# Minibinder design against a YezG family immunity protein

The target is a YezG family immunity protein from the Streptococcus anginosus group.

Target sequence: MTTVEGQIQIKIEQLLNKINESIPVHWDELYVNIEMNNDGGTVYFFFKRTDEIQFHYSVSIPKEFEISNQIFRAYYREQFNIGREFWFLFKENGLAEWSNAIISYVQGRMNLSFDYTPWLNSDFGPTDRLYYFMYQYLKYSPISDEEKEKFSQMKKFQEQFND

Starting binder: MSRPFPKFLRVRFPNPEEADRFRDVFLEMVRSLARRRGITGVTRSDIVSEEVTDEDGTKYTDYRYR

Predicted structure:
């Protein structure tokens, strides 16, 4: 009989394996965002190729690496389904219901961060949320005073829901 | 490409009552690796944890295999 803790471990491993299968090059850093609510969500990631400094956005893989959109969409569906099962695992077992689970994997070190901010039900749209993720985790710097103010507003909003 | 497998887990925003849960999550990760190597006998006491606060005041729990 598999414990809840074992099921959590299995889902994380399954997700990272499916993400790894979708990356057509060697990589040494991976950052995954699992964003969910009752109505749906998304799973996306960024990776850094071995010996490079730039991050690659998962949605850009077909264009940047000439992978068919059909193949990429199949990977996305599998990754999304695992992320959705991971989210339901918390909900169905009475665990704290996060809106985002952020997984990074760097040199054999895993970081797992939960965010309880209701991003999907907020006034912050998907582009704002994507760039805020890049700001928080990928060292993205705001390029304008407007973007600096947006990130400041998002940080204050986030702080209302997280300790 | 080899499957990534963690040797270290850091968790942010666990509710304090969940700290023992994520020790057991990491224990299962280590047991999975050990099993593939034919190693048995990994127990909870083989997992070391530490609470860490970063410069922004964010609190984490770090788990390592001893």
């Amino acid at each position: 009989m598999t414990t809840v803790e074992g099921q959590i471990q299995i889902k994380i491993e399954q997700l990272l394996n499916k993400i790894n299968e979708s990356i057509p090059v060697h990589w040494d850093e991976l950052y995954v965002n699992i964003e969910m609510n009752n109505d749906g969500g998304t799973v996306y990631f960024f990776f850094k190729r071995t010996d490079e400094i730039q991050f690659h956005y998962s949605v850009s893989i077909p264009k940047e690496f000439e992978i068919s959109n059909q193949i990429f969409r199949a990977y996305y569906r599998e990754q999304f389904n695992i992320g959705r099962e991971f989210w339901f695992l918390f909900k169905e077992n009475g665990l704290a219901e996060w809106s985002n689970a952020i997984i990074s994997y760097v040199q054999g070190r895993m970081n797992l961060s939960f965010d309880y901010t209701p991003w999907l039900n907020s006034d912050f749209g998907p582009t704002d949320r994507l760039y805020y993720f890049m700001y928080q985790y990928l060292k993205y710097s705001p390029i304008s005073d407007e973007e600096k103010e947006k990130f400041s507003q998002m940080k204050k909003f986030q702080e209302q829901f997280n300790d | 490409m080899s499957r990534p497998f963690p040797k270290f887990l850091r968790v942010r925003f666990p509710n304090p009552e969940e700290a023992d849960r994520f020790r057991d999550v990491f224990l299962e990760m280590v047991r999975s690796l050990a099993r593939r190597r034919g190693i048995t006998g990994v127990t909870r006491s083989d997992i070391v944890s530490e609470e860490v606060t970063d410069e922004d005041g964010t609190k984490y729990t770090d788990y390592r295999y001893r």

Every structure and binding outcome described here is computed, not measured.

## 1. Phe5 to His and Phe22 to Gln

Binder Phe5, in a loop, only grazes target Tyr105, while Phe22, in helix 1, rests against target Leu112 and Phe114. The mutant scores far below the starting design and has no reliable pose. A polar glutamine probably suits that hydrophobic patch poorly, though either edit could be responsible.

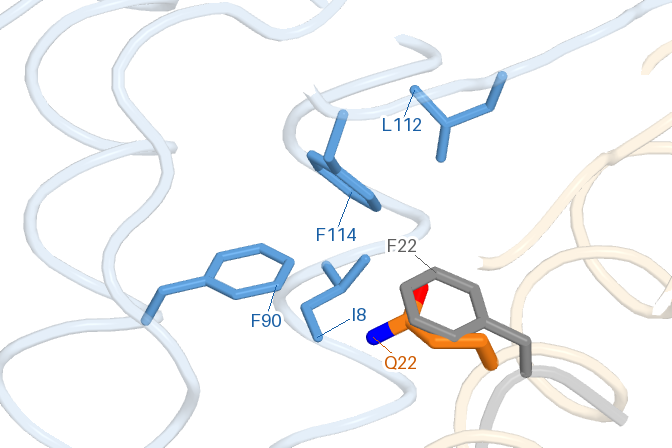
Phe22 to Gln near target Ile8, Phe90, Leu112 and Phe114, with the old side chain gray, the new one orange and target residues blue. These views use one predicted model apiece and draw its polar contacts as dashes; the text counts only contacts that most of the models share.

## 2. Pro4 to Leu and Met29 to Phe

Binder Pro4, in a loop, touches target Tyr105, and Met29, in helix 1, lies against target Gln9, Ile12 and Met110. The pair is predicted to strengthen binding and becomes the current lead.

Leu4 reaches target Leu16 and Trp27 as well as Tyr105, Phe29 keeps the methionine's partners, and binder Arg12 gains a salt bridge to target Asp163. Fuller hydrophobic packing is a plausible reason, but the credit cannot be divided.

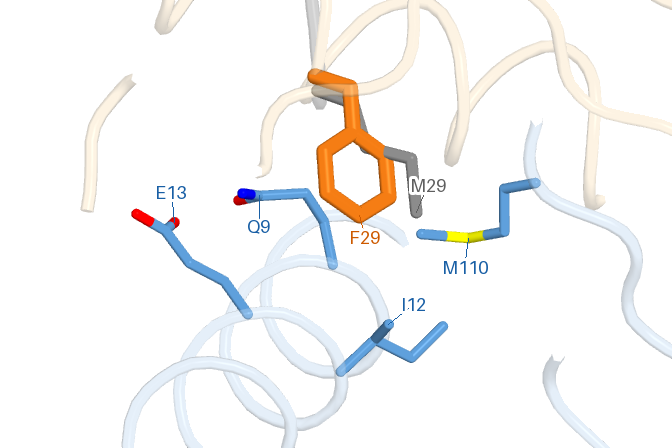
Met29 to Phe beside target Gln9, Ile12, Glu13 and Met110.

## 3. Leu9 to Phe and Asp24 to Lys

Binder Leu9, in strand 1, contacts target Met110. Asp24, in helix 1, sits against the similarly charged target Glu5. This mutant scores far below the current lead, and its placement is uncertain. Lysine should relieve the charge repulsion, which casts suspicion on the bulkier Phe9, but neither edit is tested alone.

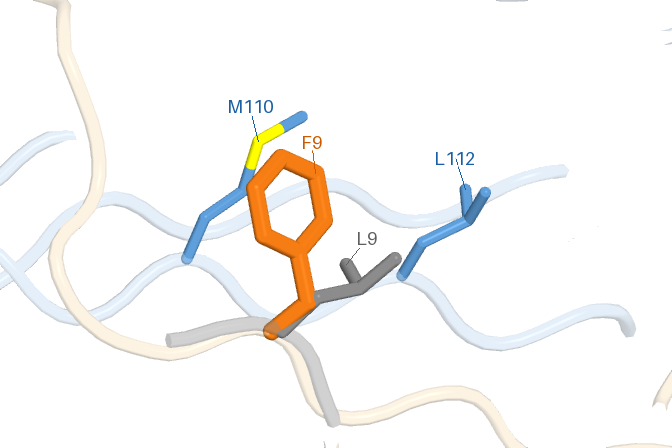
Leu9 to Phe near target Met110 and Leu112.

## 4. Leu9 to Asp

Here the only edit is at binder Leu9, the neighbour of target Met110. It is predicted to weaken binding sharply, and no dependable pose emerges. Burying a charge in place of a hydrophobic side chain is likely costly, for the interface or for the binder's own fold.

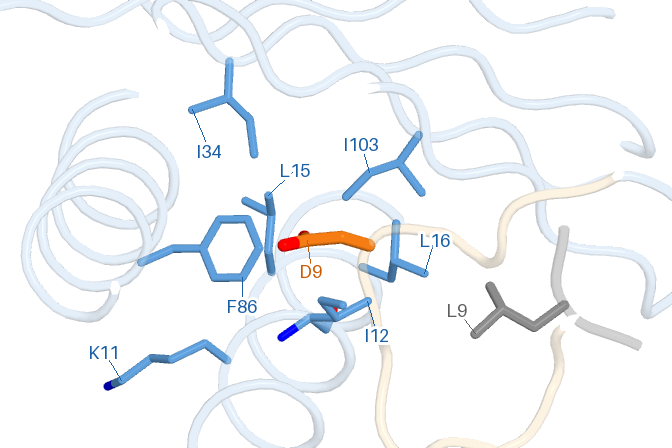
Leu9 to Asp, laid onto the earlier design's pose, with target residues including Ile12, Leu15, Leu16 and Ile103.

## 5. Asn15 to Pro

Binder Asn15, in the loop after strand 1, has no lasting contact with the target. With proline, the mutant scores far above the current lead and replaces it.

Pro15 nestles against target Phe90, Ala96 and Phe114. Nearby, binder Phe13 gains a backbone hydrogen bond to target Tyr116 and touches Asn162, while binder Glu17 reaches target Leu95. Binder Arg12 loses its salt bridge, and Phe22 a contact with target Ile8. The proline ring probably both covers a hydrophobic patch and stiffens the loop in a useful shape.

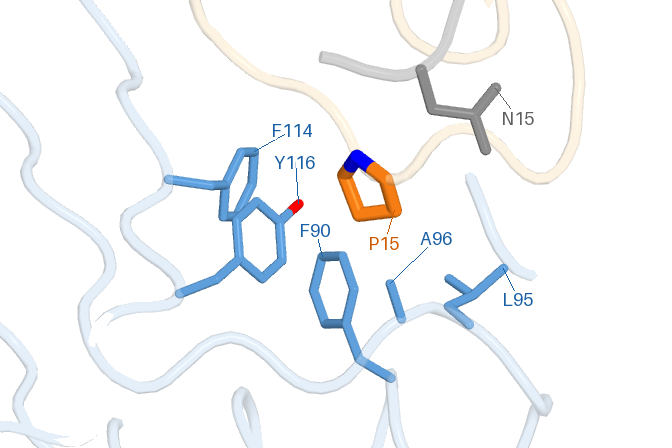
Asn15 to Pro, with the old binder laid onto the new pose, near target Phe90, Leu95, Ala96, Phe114 and Tyr116.

## 6. Leu9 to Met and Arg12 to Val

Both binder residues lie in strand 1. Leu9 touches target Met110, while Arg12 pairs its backbone with target Leu112 and Phe114 and leans on Ser113. The result scores well below the current lead.

The new residues keep those contacts, but binder Lys7 loses target Gly108, and binder Glu17 loses target Leu95 and its hydrogen bond to Ala96. The strand may sit slightly differently, through either edit.

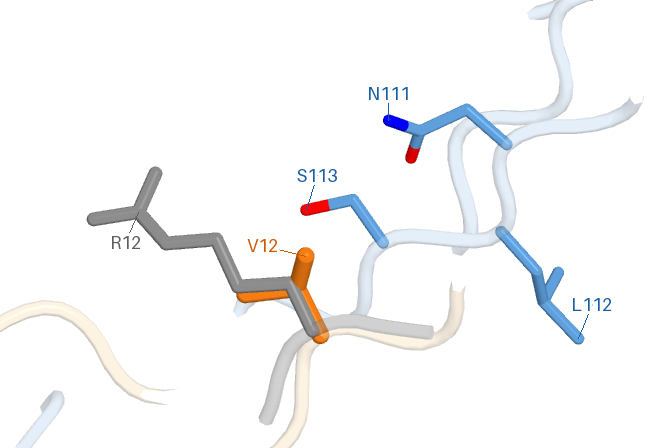
Arg12 to Val beside target Asn111, Leu112 and Ser113.

## 7. Arg12 to Asp

This edit reverses the charge of binder Arg12, which lies across from target Ser113. Binding is predicted to weaken greatly.

Asp12 keeps the backbone pairing and adds a hydrogen bond to target Asn111. Binder Arg36 gains a salt bridge to target Glu13 and Met1 touches target Asn20, but binder Phe13 leaves target Phe114. Arginine's length and positive charge may suit this acidic target better, even without a steady salt bridge.

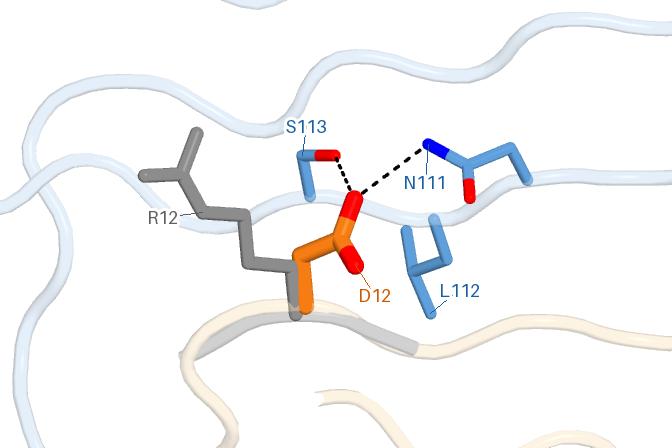
Arg12 to Asp beside target Asn111, Leu112 and Ser113.

## 8. Leu9 to Ile and Val25 to Gln

Binder Leu9 meets target Met110, and Val25, in helix 1, fits against target Glu5, Ile8 and Gln9. The mutant scores far below the current lead and cannot be placed with confidence. Glutamine may be too long and polar for valine's spot, or isoleucine's branching may fit badly at position 9.

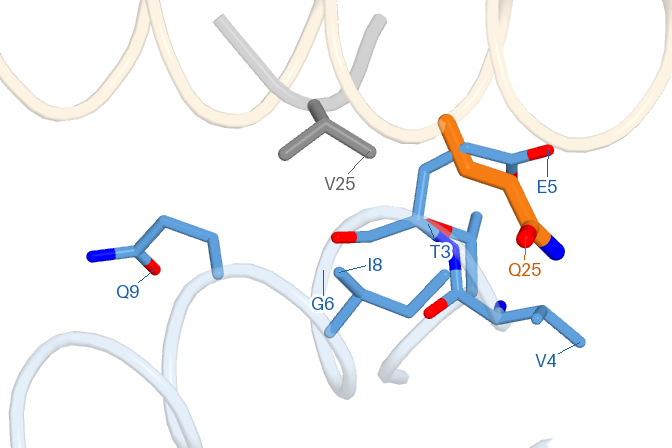
Val25 to Gln, laid onto the earlier design's pose, near target Glu5, Ile8 and Gln9.

## 9. Arg12 to Asp and Glu17 to Ser

Binder Arg12 pairs with the target strand. Glu17, in a loop, rests on target Leu95 and Ala96 and hydrogen-bonds to the Ala96 backbone. Together the edits are predicted to weaken binding substantially.

Ser17 makes no persistent contact. Asp12 bonds to target Asn111 and Ser113 but loses its pairing with Phe114, and backbone bonds from binder Phe8 and Phe13 also disappear, although Leu4 gains one to target Tyr105. Asp12 alone already causes a large drop, so serine's share is unclear.

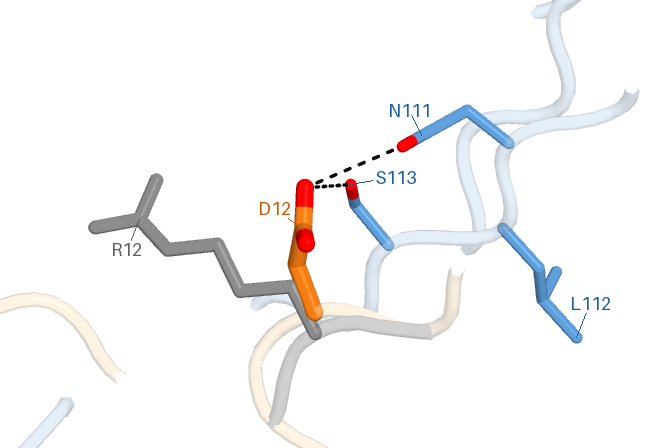
Arg12 to Asp near target Asn111, Leu112 and Ser113.

## 10. Thr61 to Val

Binder Thr61, in strand 3, makes no regular contact with the target. The mutant scores far below the current lead.

Val61 also stays clear of the target, yet binder Pro6, Phe13 and Pro15 lose touch with target Tyr105, Asn162 and Phe90, respectively. Local contacts do not explain this, and the effect may pass through the binder's fold.

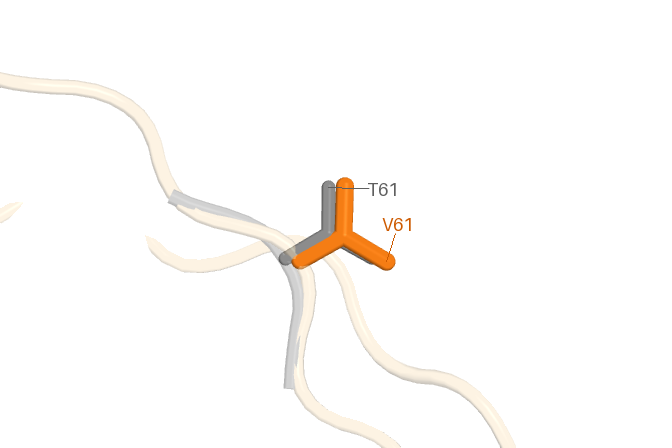
Thr61 to Val, with no target residue near enough to draw.

## 11. Met1 to Thr and Arg12 to Trp

Binder Met1, at the chain's tip, just brushes target Asn20, and Arg12 lies against target Ser113. These edits are predicted to weaken binding by a wide margin.

Thr1 has no stable partner. Trp12 keeps the pairing and covers target Asn111 and Ser113. Despite gains at binder Leu4 and Arg36, Phe13 loses target Asn162 and Glu17 loses target Ala96. Aromatic bulk seems a poor substitute for arginine, though Thr1 may contribute.

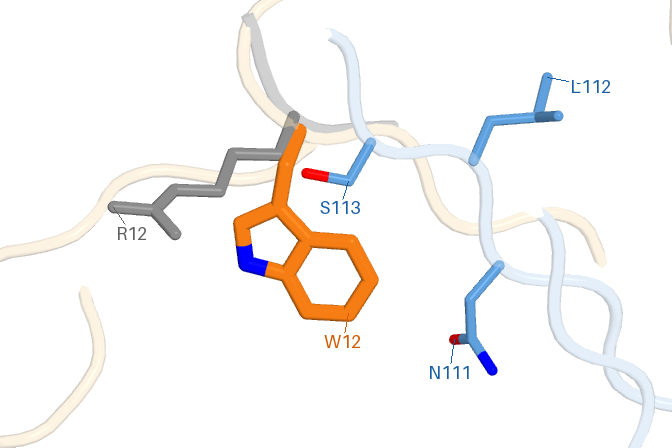
Arg12 to Trp beside target Asn111, Leu112 and Ser113.

## 12. Met1 to Leu and Arg12 to Ser

The edits replace binder Met1, with its faint touch on target Asn20, and Arg12, opposite target Ser113. This mutant scores below the current lead.

Leu1 finds no steady partner, and Ser12 retains arginine's contacts. Binder Phe8 loses its backbone bond to target Gly108, and Phe13 its contact with target Asn162. The strand's ends may be held less firmly, although the edits cannot be separated.

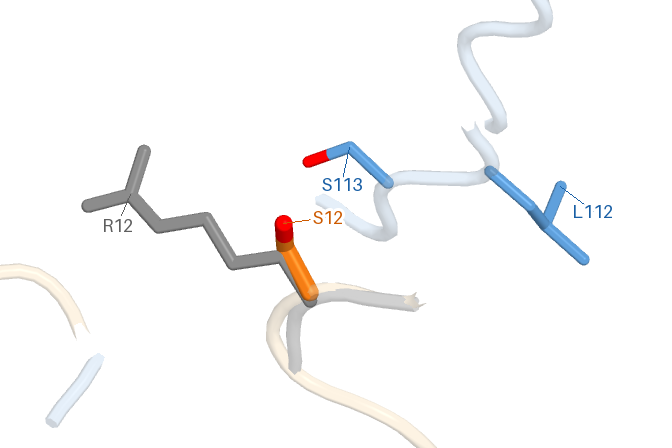
Arg12 to Ser near target Leu112 and Ser113.

## 13. Phe5 to Met

In the current lead, binder Phe5 rests on target Glu13 and makes a backbone hydrogen bond to target Tyr105. Methionine is predicted to weaken binding.

Met5 preserves both interactions, while binder Glu17, well along the chain, loses its hold on target Ala96. The contacts at position 5 offer no explanation.

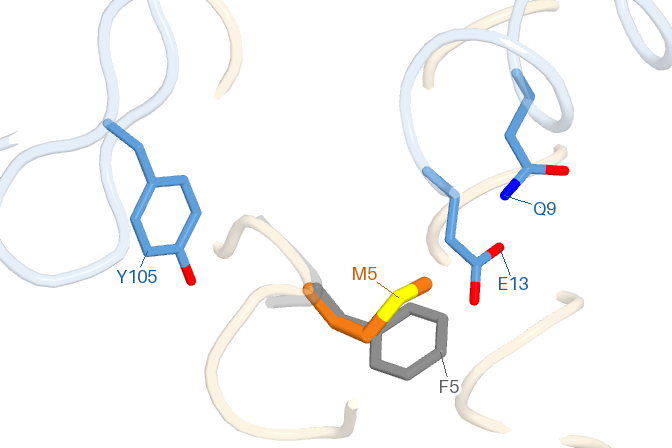
Phe5 to Met near target Gln9, Glu13 and Tyr105.

## 14. Phe5 to Leu and Phe13 to Asn

Binder Phe5 contacts target Glu13 and Tyr105. Phe13, just past strand 1, touches target Phe114 and Asn162 and bonds through its backbone to Tyr116. The mutant scores above the current lead, and both edits are carried forward.

Leu5 keeps the same partners. Asn13 retains the bond to target Tyr116, settles against that residue, and adds hydrogen bonds to target Asn162 and the Phe114 backbone. Binder Pro6 and Lys7 lose packing against target Tyr105 and Gly108. A small amide plausibly satisfies the polar groups at the strand's end better than a ring does, but Leu5 may also help.

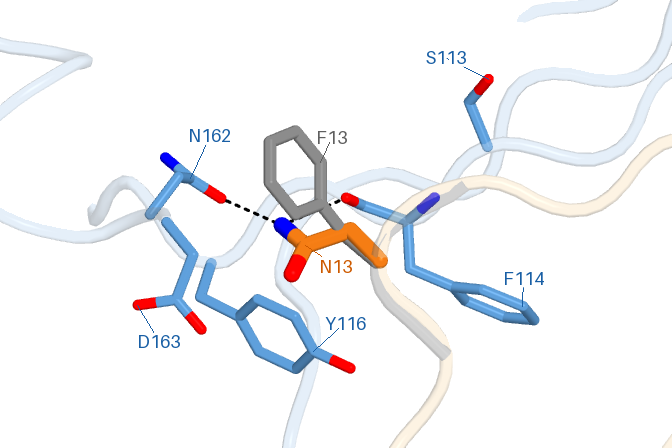
Phe13 to Asn among target Ser113, Phe114, Tyr116, Asn162 and Asp163.

## 15. Arg12 to Ser and Arg21 to Gln

Binder Arg12 pairs with the target strand, while Arg21, in helix 1, touches target Leu95 and forms a salt bridge with target Glu5. Replacing both is predicted to weaken binding considerably.

Ser12 keeps the pairing and hydrogen-bonds to target Ser113. Gln21 keeps the packing but loses the salt bridge, and binder Asp24 now lies close to target Glu5. Removing positive charge probably leaves that repulsion unbalanced, though Ser12 may share the blame.

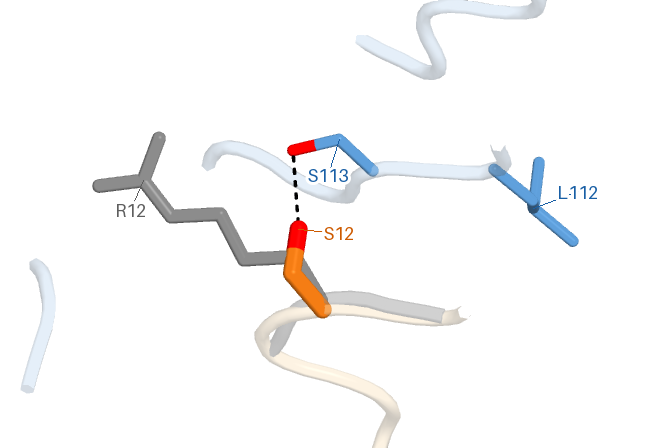
Arg12 to Ser beside target Leu112 and Ser113.

## 16. Pro15 to Phe and Glu28 to Thr

Binder Pro15 sits on target Phe90 and Phe114, and Glu28, in helix 1, touches target Gln9. The mutant scores far below the current lead.

Thr28 still meets target Gln9, but Phe15 shifts to target Ala96 and Tyr116. Binder Glu17 loses target Leu95 and Ala96, with binder Glu18 taking over at Ala96, and Asp24 nears target Glu5. The loop appears to rearrange without proline, although that edit is not isolated.

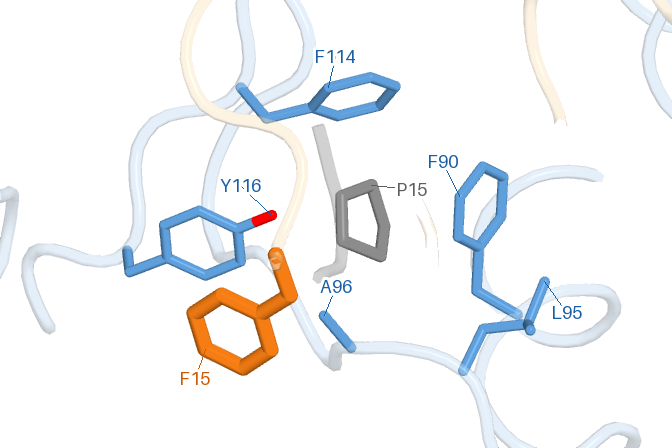
Pro15 to Phe near target Phe90, Leu95, Ala96, Phe114 and Tyr116.

## 17. Arg12 to Asp

Binder Arg12, still opposite target Ser113, is now edited with Leu5 and Asn13 in place. The change is predicted to weaken binding steeply.

Asp12 keeps the pairing and bonds to target Ser113, and binder Pro15 gains target Ala96. However, binder Leu4 loses target Leu16, Glu17 loses target Ala96, and Asp24 approaches target Glu5. As before, a new hydrogen bond does not seem to make up for arginine's length and charge.

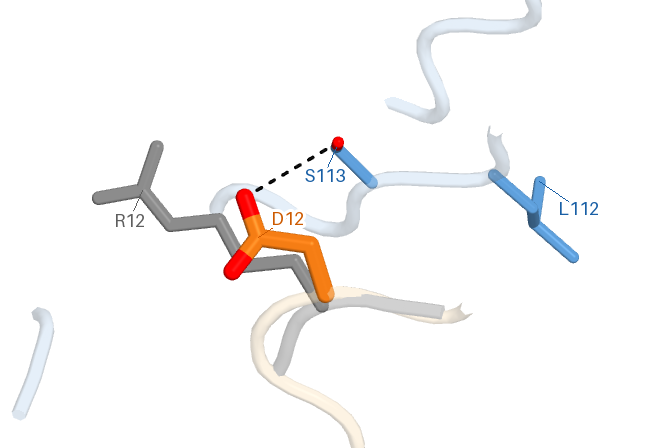
Arg12 to Asp near target Leu112 and Ser113.

## The final design

The best design is mutant 14, carrying Pro4 to Leu, Phe5 to Leu, Phe13 to Asn, Asn15 to Pro and Met29 to Phe. It scores far above the starting design, with a confidently predicted interface.

Final binder: MSRLLPKFLRVRNPPPEEADRFRDVFLEFVRSLARRRGITGVTRSDIVSEEVTDEDGTKYTDYRYR

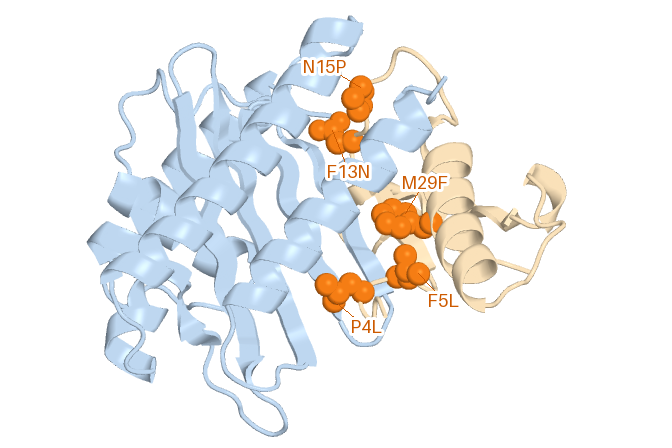
The final complex, with the target pale blue, the binder pale orange and side chains that differ from the start as orange spheres.

## What the target wants

The predictions favor a binder strand whose backbone, at Phe8, Arg10 and Arg12, pairs with target Met110, Leu112 and Phe114. Side chains still matter there: every mutant replacing binder Leu9 or Arg12 scores lower, even when the pairing survives.

Past the strand, the clearest gain comes from binder Pro15 against target Phe90 and Phe114. The best design flanks it with a small hydrogen-bonding Asn13 and with Glu17 reaching the target Ala96 backbone. It also places hydrophobic binder residues on the target's nonpolar surfaces: Leu4 on Leu16, Trp27 and Tyr105, Phe22 on Leu112 and Phe114, Val25 on Ile8, and Phe29 on Ile12 and Met110. Binder Arg21 and Arg36 complement target Glu5 and Glu13. Most of these preferences rest on paired edits or modelled contacts alone.

The predictions argue against aspartate at binder position 9 or 12, methionine at 5 and valine at 61, which lies outside the interface. More tentatively, they disfavor polar residues at 22 and 25, a bulky ring at 15, and losing the positive charge at 21.